Designing a minibinder against a DUF2283 domain-containing protein

The surface this binder covers is a patch of strands and loops, with a cluster of acidic side chains, a tyrosine, a leucine and several glutamines. It belongs to a DUF2283 domain-containing protein from Alphaproteobacteria.

Target sequence: MIEFAGKSYEATIGSDLQRDGMYLELADQDQRVVGEIFFSDVDGKMTVTLFQPEVPLEMIEWMIATARVRLPPADTTPG

Starting binder sequence: SVEELKKKYKRISNEEKARYLTRLVSGNIEMPDEEKIELAKFLFEEIKKDNLELAKKQIELIKKIKKSKKFSKEQKRLAERIVKVLEGAL

Computed backbone of the complex, before any changes:
């Protein structure tokens, strides 16, 4: 459970079934998806998808920092 | 609780339900396997009411877990159990 701007969110990490890669996903208290960062095992690129038009900036900052640490293999060189 | 999650799942989109159905197996969600199976069946039935093809697609996605080196033996065993339950609910 993580808080941003006074609201609670749940974060989950796992391997995606449709794409070769790993995801970090945030959901709100109603289990609606708020955002996802995906690391592709194919090309090593990360993408962000937001499911709401506005989200706390601190949430974005936390997601980026966490994704960089958790999604790629440790100390990974792209390519 | 399982019952609280079912209430919340009923209100989200079918795309979100499909994400959670597969991520019960592929993600780092901490709960007993029996609860994961129960929730997977619930999500499948809810999706099936509106979109049978999307529901069938979830079975095929979960089957991929067996063939992948990315998943643990426990995840593969759970995937097999869930596929059996979902195919029986078609």
């Amino acid at each position: 459970m993580i808080e941003f701007a006074g609201k609670s969110y749940e974060a989950t990490i796992g391997s995606d079934l449709q794409r070769d890669g790993m995801y970090l996903e945030l959901a709100d208290q109603d289990q609606r998806v708020v955002g996802e960062i995906f690391f592709s095992d194919v090309d090593g690129k990360m993408t962000v998808t937001l499911f709401q038009p506005e989200v706390p900036l601190e949430m974005i900052e936390w997601m980026i920092a966490t994704a960089r640490v958790r999604l790629p293999p440790a100390d990974t060189t792209p390519g | 609780s399982v019952e609280e999650l079912k209430k919340k799942y009923k209100r989200i989109s079918n795309e979100e339900k499909a994400r959670y159905l597969t991520r019960l197996v592929s993600g780092n969600i901490e709960m007993p396997d029996e609860e994961k199976i129960e929730l997977a069946k619930f999500l499948f039935e809810e999706i099936k009411k509106d979109n049978l093809e999307l529901a069938k697609k979830q079975i095929e996605l979960i089957k991929k877990i067996k063939k992948s080196k990315k998943f643990s033996k426990e995840q593969k065993r759970l995937a097999e159990r869930i596929v059996k339950v979902l195919e029986g609910a078609l």

The binder is a helical protein of 90 residues. Its second helix faces the target's acidic D16, E25 and E36, its first helix meets the target loop around Q31, and its fourth rests against the target's L17 and Q18.

Every structure and every shift in binding here comes from computation, not experiment. Each candidate is built on and compared with the incumbent, the best design so far.

1. What happens with E to N at position 16 and R to H at position 19, both in the second helix? The pair is expected to hurt. In the incumbent, E16 hydrogen bonds to the backbone of target V33, and binder R19 forms salt bridges with target E25 and E36. Histidine, shorter and mostly neutral, probably cannot keep those bridges, but the candidate has no reliable modelled position and either replacement could be responsible.

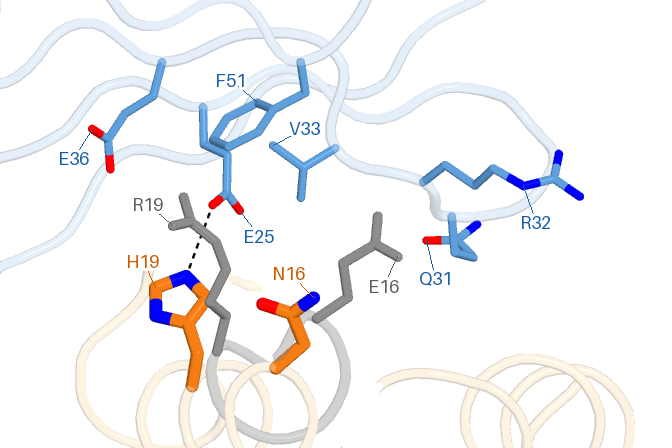
E to N at position 16 and R to H at position 19, with old side chains gray, new ones orange and target residues, including E25, V33 and E36, blue. In every panel, a dashed line is a polar contact in that particular model; some don't hold up in repeat predictions, and the text doesn't count them.

2. How about R to E at position 19, with N to M at loop position 28? This too is expected to hurt. Glutamate puts a negative charge where arginine pairs with two target acids, while methionine replaces an asparagine that hydrogen bonds to the backbone of target I13. Repulsion is plausible, though the new contacts are uncertain.

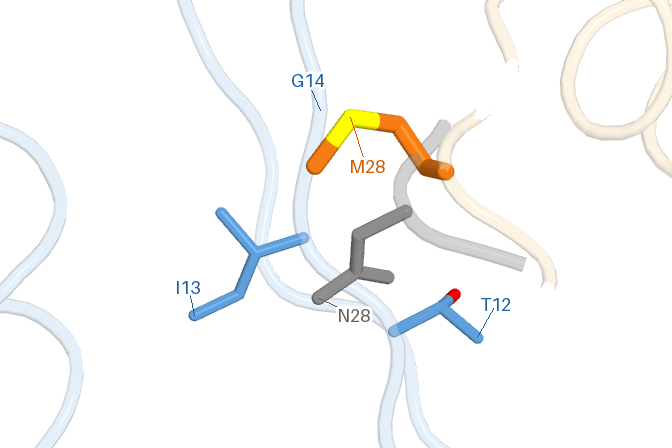
N to M at position 28 near target T12, I13 and G14, overlaid on the incumbent's pose.

3. What comes of K to N at position 8 and Y to K at position 20, in the first and second helices? They are expected to help, and both enter the incumbent. Position 8 keeps its contacts with target Q29, D30 and Q31. Binder K20 gives up tyrosine's packing against target V33, but keeps the hydrogen bond to the Q31 backbone and adds one to its side chain, which may explain the gain.

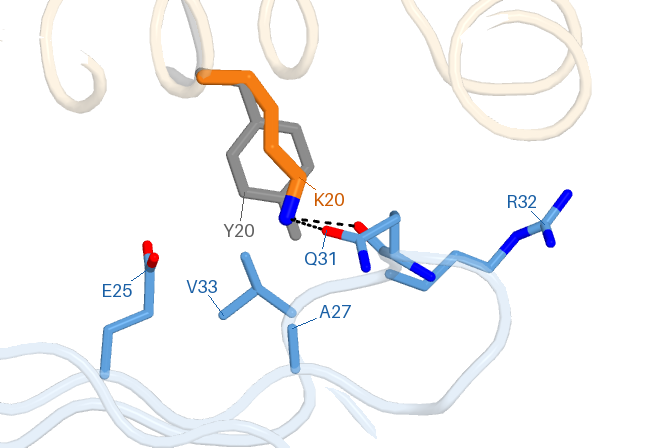
Y to K at position 20, with target Q31, R32 and V33.

4. Does S to D at position 26, at the end of the second helix, matter? It is expected to help greatly and is carried forward. Serine only rests against target L17, whereas aspartate also hydrogen bonds to the L17 backbone and to target Y23. The neighbouring binder G27 gains a backbone hydrogen bond to that tyrosine too. These bonds apparently outweigh the like charge of target D16 nearby.

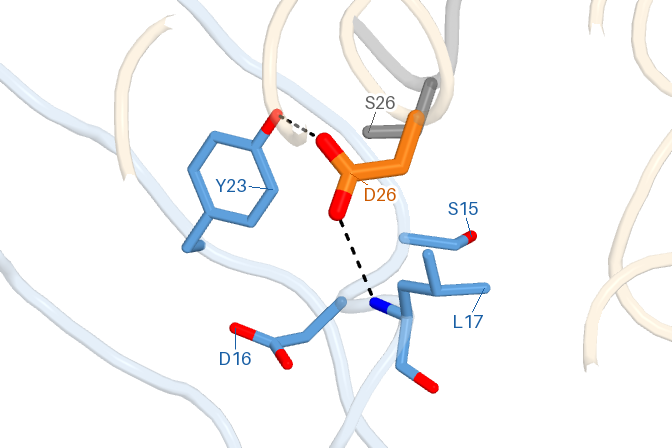
S to D at position 26, with target D16, L17 and Y23.

5. What about R to F at position 23, in the second helix, with F to E at loop position 71? The combination is expected to hurt badly, and no dependable complex emerges. Binder R23 forms salt bridges with target D16, E25 and E36, which phenylalanine cannot do. Binder F71 lies against target S15 and L17, where a charge may be unwelcome.

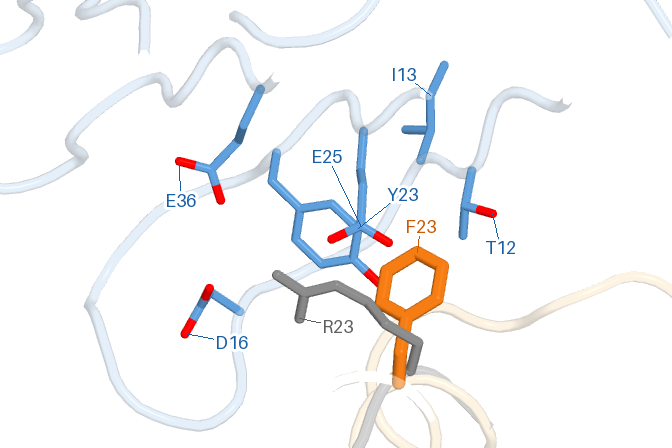
R to F at position 23 near target D16, E25 and E36, overlaid on the incumbent's pose.

6. How does G to S at loop position 27 fare? It is expected to hurt. Glycine's backbone hydrogen bond to target Y23 disappears, and serine only grazes that residue and target T12 to G14. Binder R23 and D26 gain hydrogen bonds, but L61 loses its packing against target L17. The turn may need glycine's flexibility.

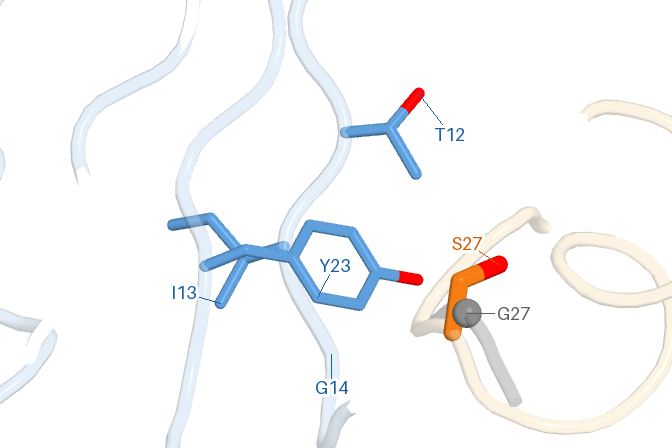
G to S at position 27, with target T12, I13, G14 and Y23.

7. What follows from R to D at position 19 and K to T at loop position 70? Together they are expected to hurt severely. Aspartate holds no lasting contact where arginine bridges target E25 and E36. Threonine loses lysine's hydrogen bonds to the backbone of target D16 and R19, and only brushes S15. Losing two positive charges probably suits this acidic surface poorly.

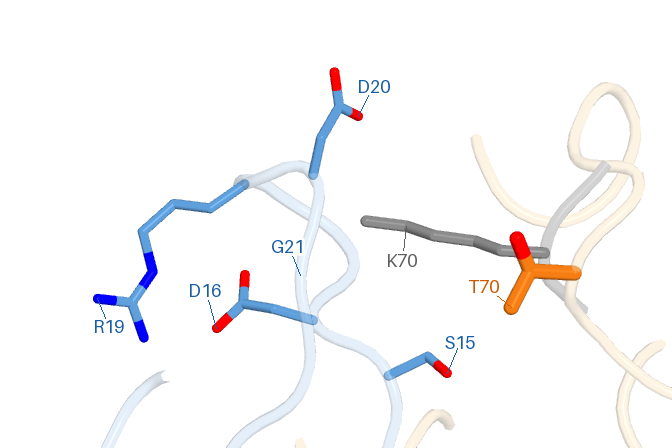
K to T at position 70, with target S15, D16 and R19.

8. And G to D at position 27? This replacement is expected to hurt a great deal. The binder cannot be placed with confidence, so the fate of the hydrogen bond to target Y23 is unknown. With serine also unfavorable, the turn seems to tolerate side chains poorly.

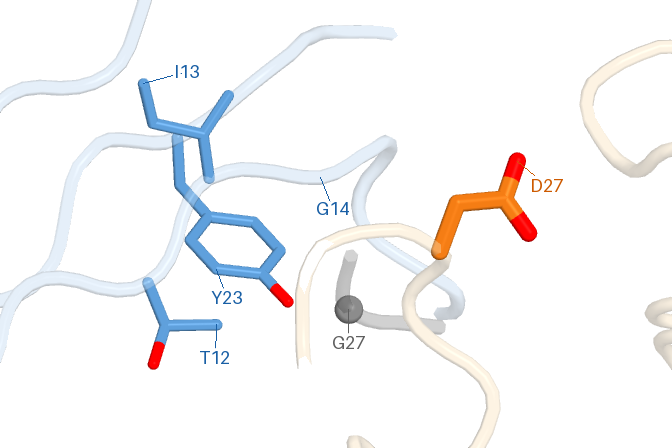
G to D at position 27 near target G14 and Y23, overlaid on the incumbent's pose.

9. What does I to L at position 12, in the loop after the first helix, do? It is expected to help, and the candidate becomes the incumbent. Isoleucine only skims target D30, Q31 and R32. Leucine packs against R32, and the backbone of binder R11 gains a hydrogen bond to the same residue. Branching farther from the backbone may allow a closer fit.

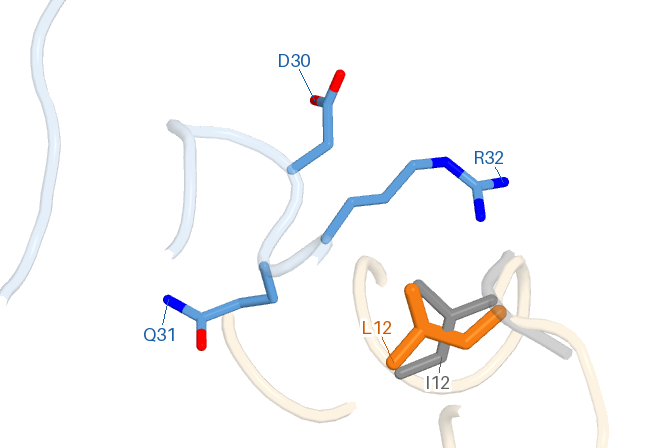
I to L at position 12, with target D30, Q31 and R32.

10. Does R to K at position 11, in the first helix, change anything? Little difference is expected, so the incumbent stays. Lysine keeps the charge but loses the backbone hydrogen bond to target R32, suggesting that this bond contributes little.

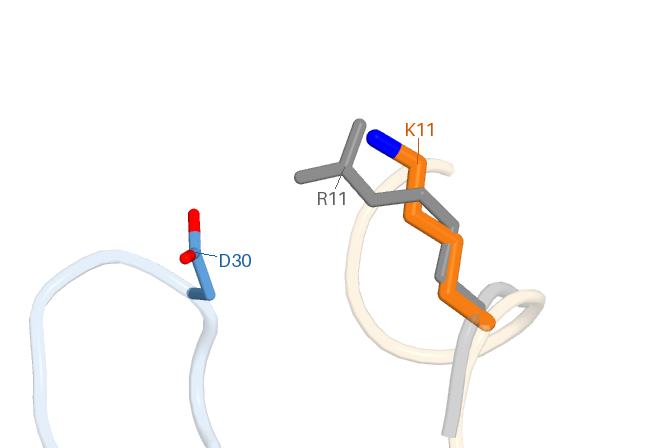
R to K at position 11, with target D30.

11. What if N to K at position 8 accompanies R to K at position 11? The pair is expected to neither help nor hurt, and is not kept. This time the backbone bond to target R32 survives, and binder K8 makes much the same contacts as asparagine with target Q29, D30 and Q31.

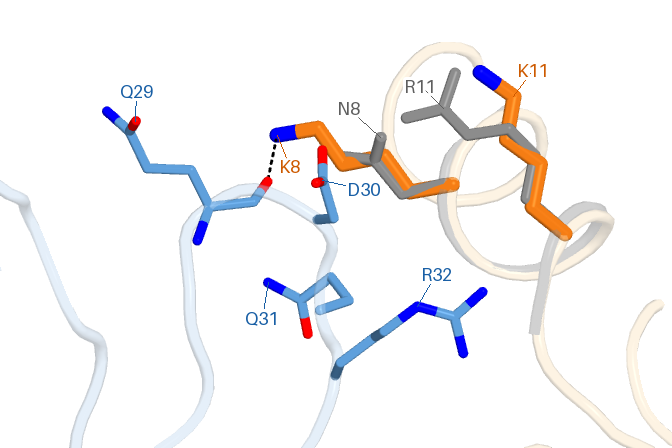
N to K at position 8 and R to K at position 11, with target Q29 to R32.

12. How does R to Y at position 23 turn out? It is expected to hurt badly, leaving no trustworthy bound arrangement. Tyrosine can hydrogen bond but cannot replace the salt bridges to target D16, E25 and E36. As a lone replacement, it points to the importance of this arginine, probably for its charge and reach.

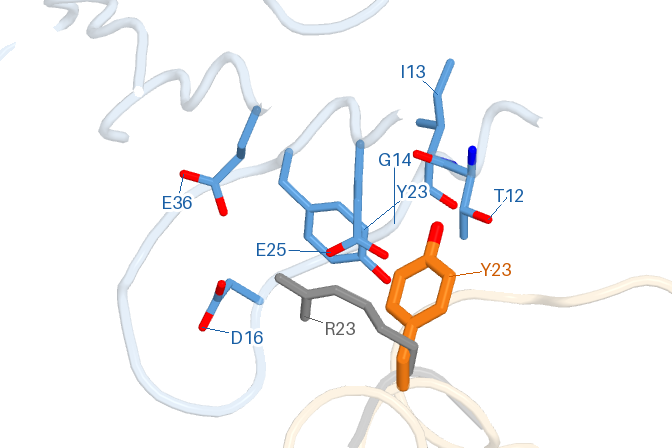
R to Y at position 23 near target D16, E25 and E36, overlaid on the incumbent's pose.

13. What about R to V at position 23 with D to L at position 26? These are expected to hurt greatly. Neither hydrocarbon side chain can supply arginine's salt bridges or aspartate's hydrogen bonds to target L17 and Y23. That is the likely cause, although the modelled complex is too uncertain to inspect.

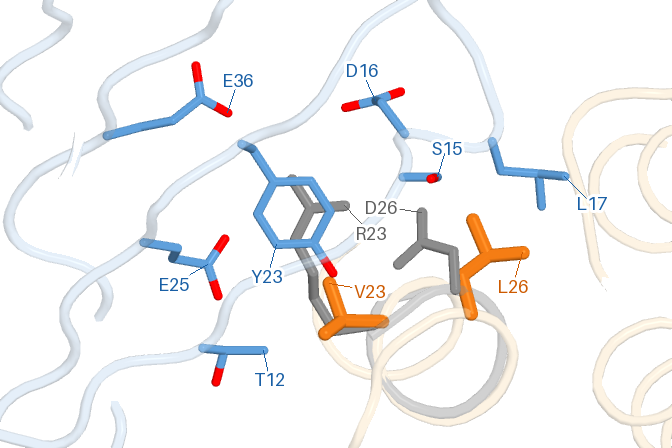
R to V at position 23 and D to L at position 26 near target D16, L17 and Y23, overlaid on the incumbent's pose.

14. What results from T to I at position 22 and D to Y at position 26, both in the second helix? The pair is expected to hurt severely. Isoleucine loses threonine's steady contact with target L17. The new tyrosine lies along target S15 to L17 and makes a backbone hydrogen bond with S15, but lacks aspartate's two bonds. Binder L61 and I65 also leave L17, perhaps because the added bulk shifts the fit.

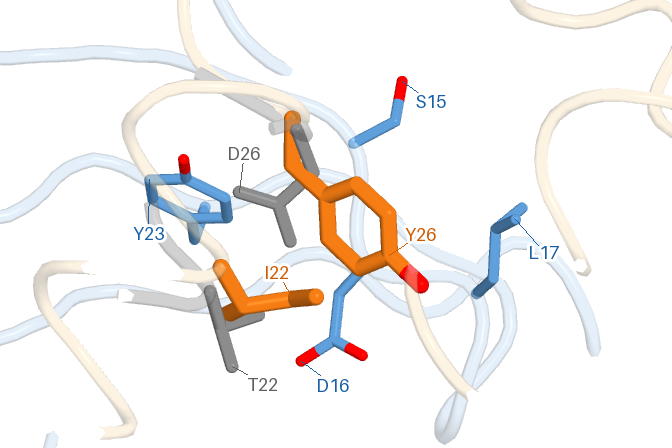
T to I at position 22 and D to Y at position 26, with target S15, L17 and Y23.

15. What does D to L at position 26 do alone? It is expected to hurt a great deal. Leucine still touches target L17, but aspartate's hydrogen bonds vanish, as does the bond from binder G27 to target Y23. Hydrophobic contact seems a poor substitute for this polar network.

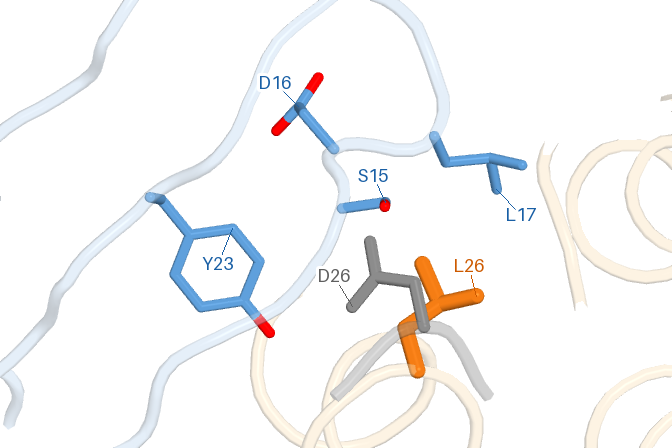
D to L at position 26, with target L17 and Y23.

16. How do L to Y at position 12 and D to Q at position 26 fare? They are expected to hurt badly. Glutamine keeps the hydrogen bond to the target L17 backbone but loses the one to target Y23. Binder Y12 bonds to the backbone of target D30 and Q31, while binder N8 and K20 lose contacts with that loop. Either site could account for the decline.

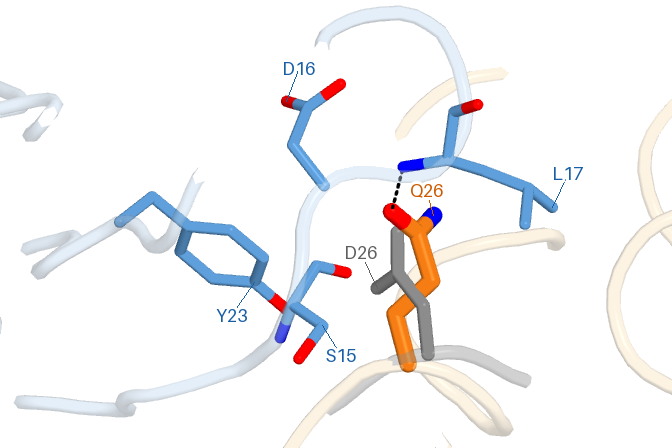
D to Q at position 26, with target S15, L17 and Y23.

17. And N to K at position 8 by itself? Binding is expected to stay about level, and the incumbent remains. Both residues hydrogen bond to the backbone of target Q29 and rest against D30 and Q31. Since this reversal matters so little, the gain in candidate 3 probably comes from position 20.

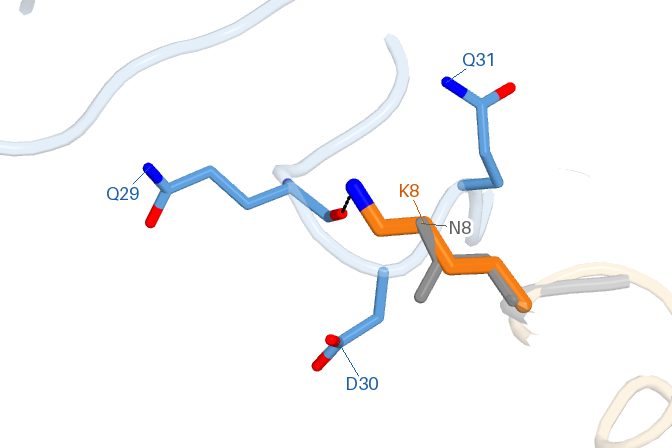
N to K at position 8, with target Q29, D30 and Q31.

18. What happens with T to R at position 22 and, in the fourth helix, I to V at position 65? The pair is expected to help, and both are kept. Arginine retains the packing against target L17 and reaches Q18 with a hydrogen bond, while the smaller valine nearly loses touch with L17. Binder K70 trades its bonds to the target backbone for a salt bridge with D41, and binder R23 loses its bridge to target E36. The Q18 contact may drive the gain, but neither replacement is tried alone.

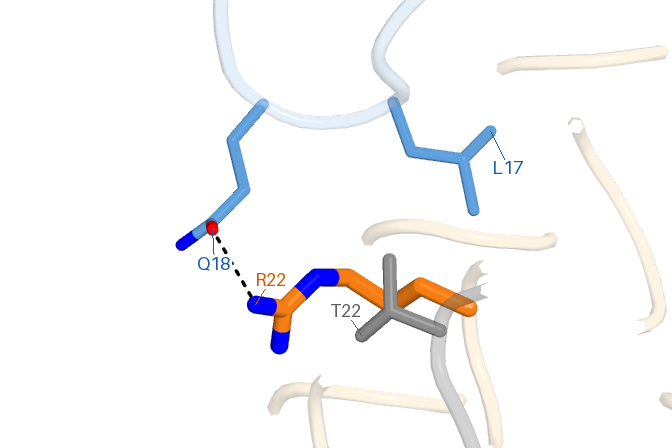
T to R at position 22, with target L17 and Q18.

The best design overall is candidate 18, which differs from the start by carrying N8, L12, K20, R22, D26 and V65. It is predicted to bind far better than the starting binder, with a confidently modelled interface.

Final binder sequence: SVEELKKNYKRLSNEEKARKLRRLVDGNIEMPDEEKIELAKFLFEEIKKDNLELAKKQIELIKKVKKSKKFSKEQKRLAERIVKVLEGAL

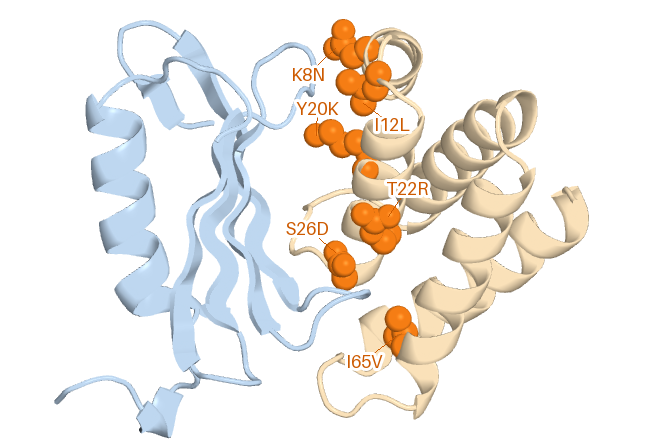
The final complex, with the target pale blue, the binder pale orange and side chains that differ from the start as orange spheres.

The predictions favor a binder whose second helix presents long, positive side chains to the target's D16, E25 and E36. The case is clearest for arginine at position 23. Arginine at 19 also looks valuable, though it is only ever replaced alongside another residue. They also favor aspartate at 26, a short hydrogen bond acceptor for target Y23 and the L17 backbone, followed by glycine at 27.

Around that core, the favored binder has leucine at 12 against target R32, probably lysine at 20 for target Q31, and arginine at 22 reaching target Q18, in combination with valine at 65. Position 8 accepts asparagine or lysine, and position 11 arginine or lysine. The predictions argue against acids at 19, aromatic or hydrophobic residues at 23 and 26, and adding a side chain at 27.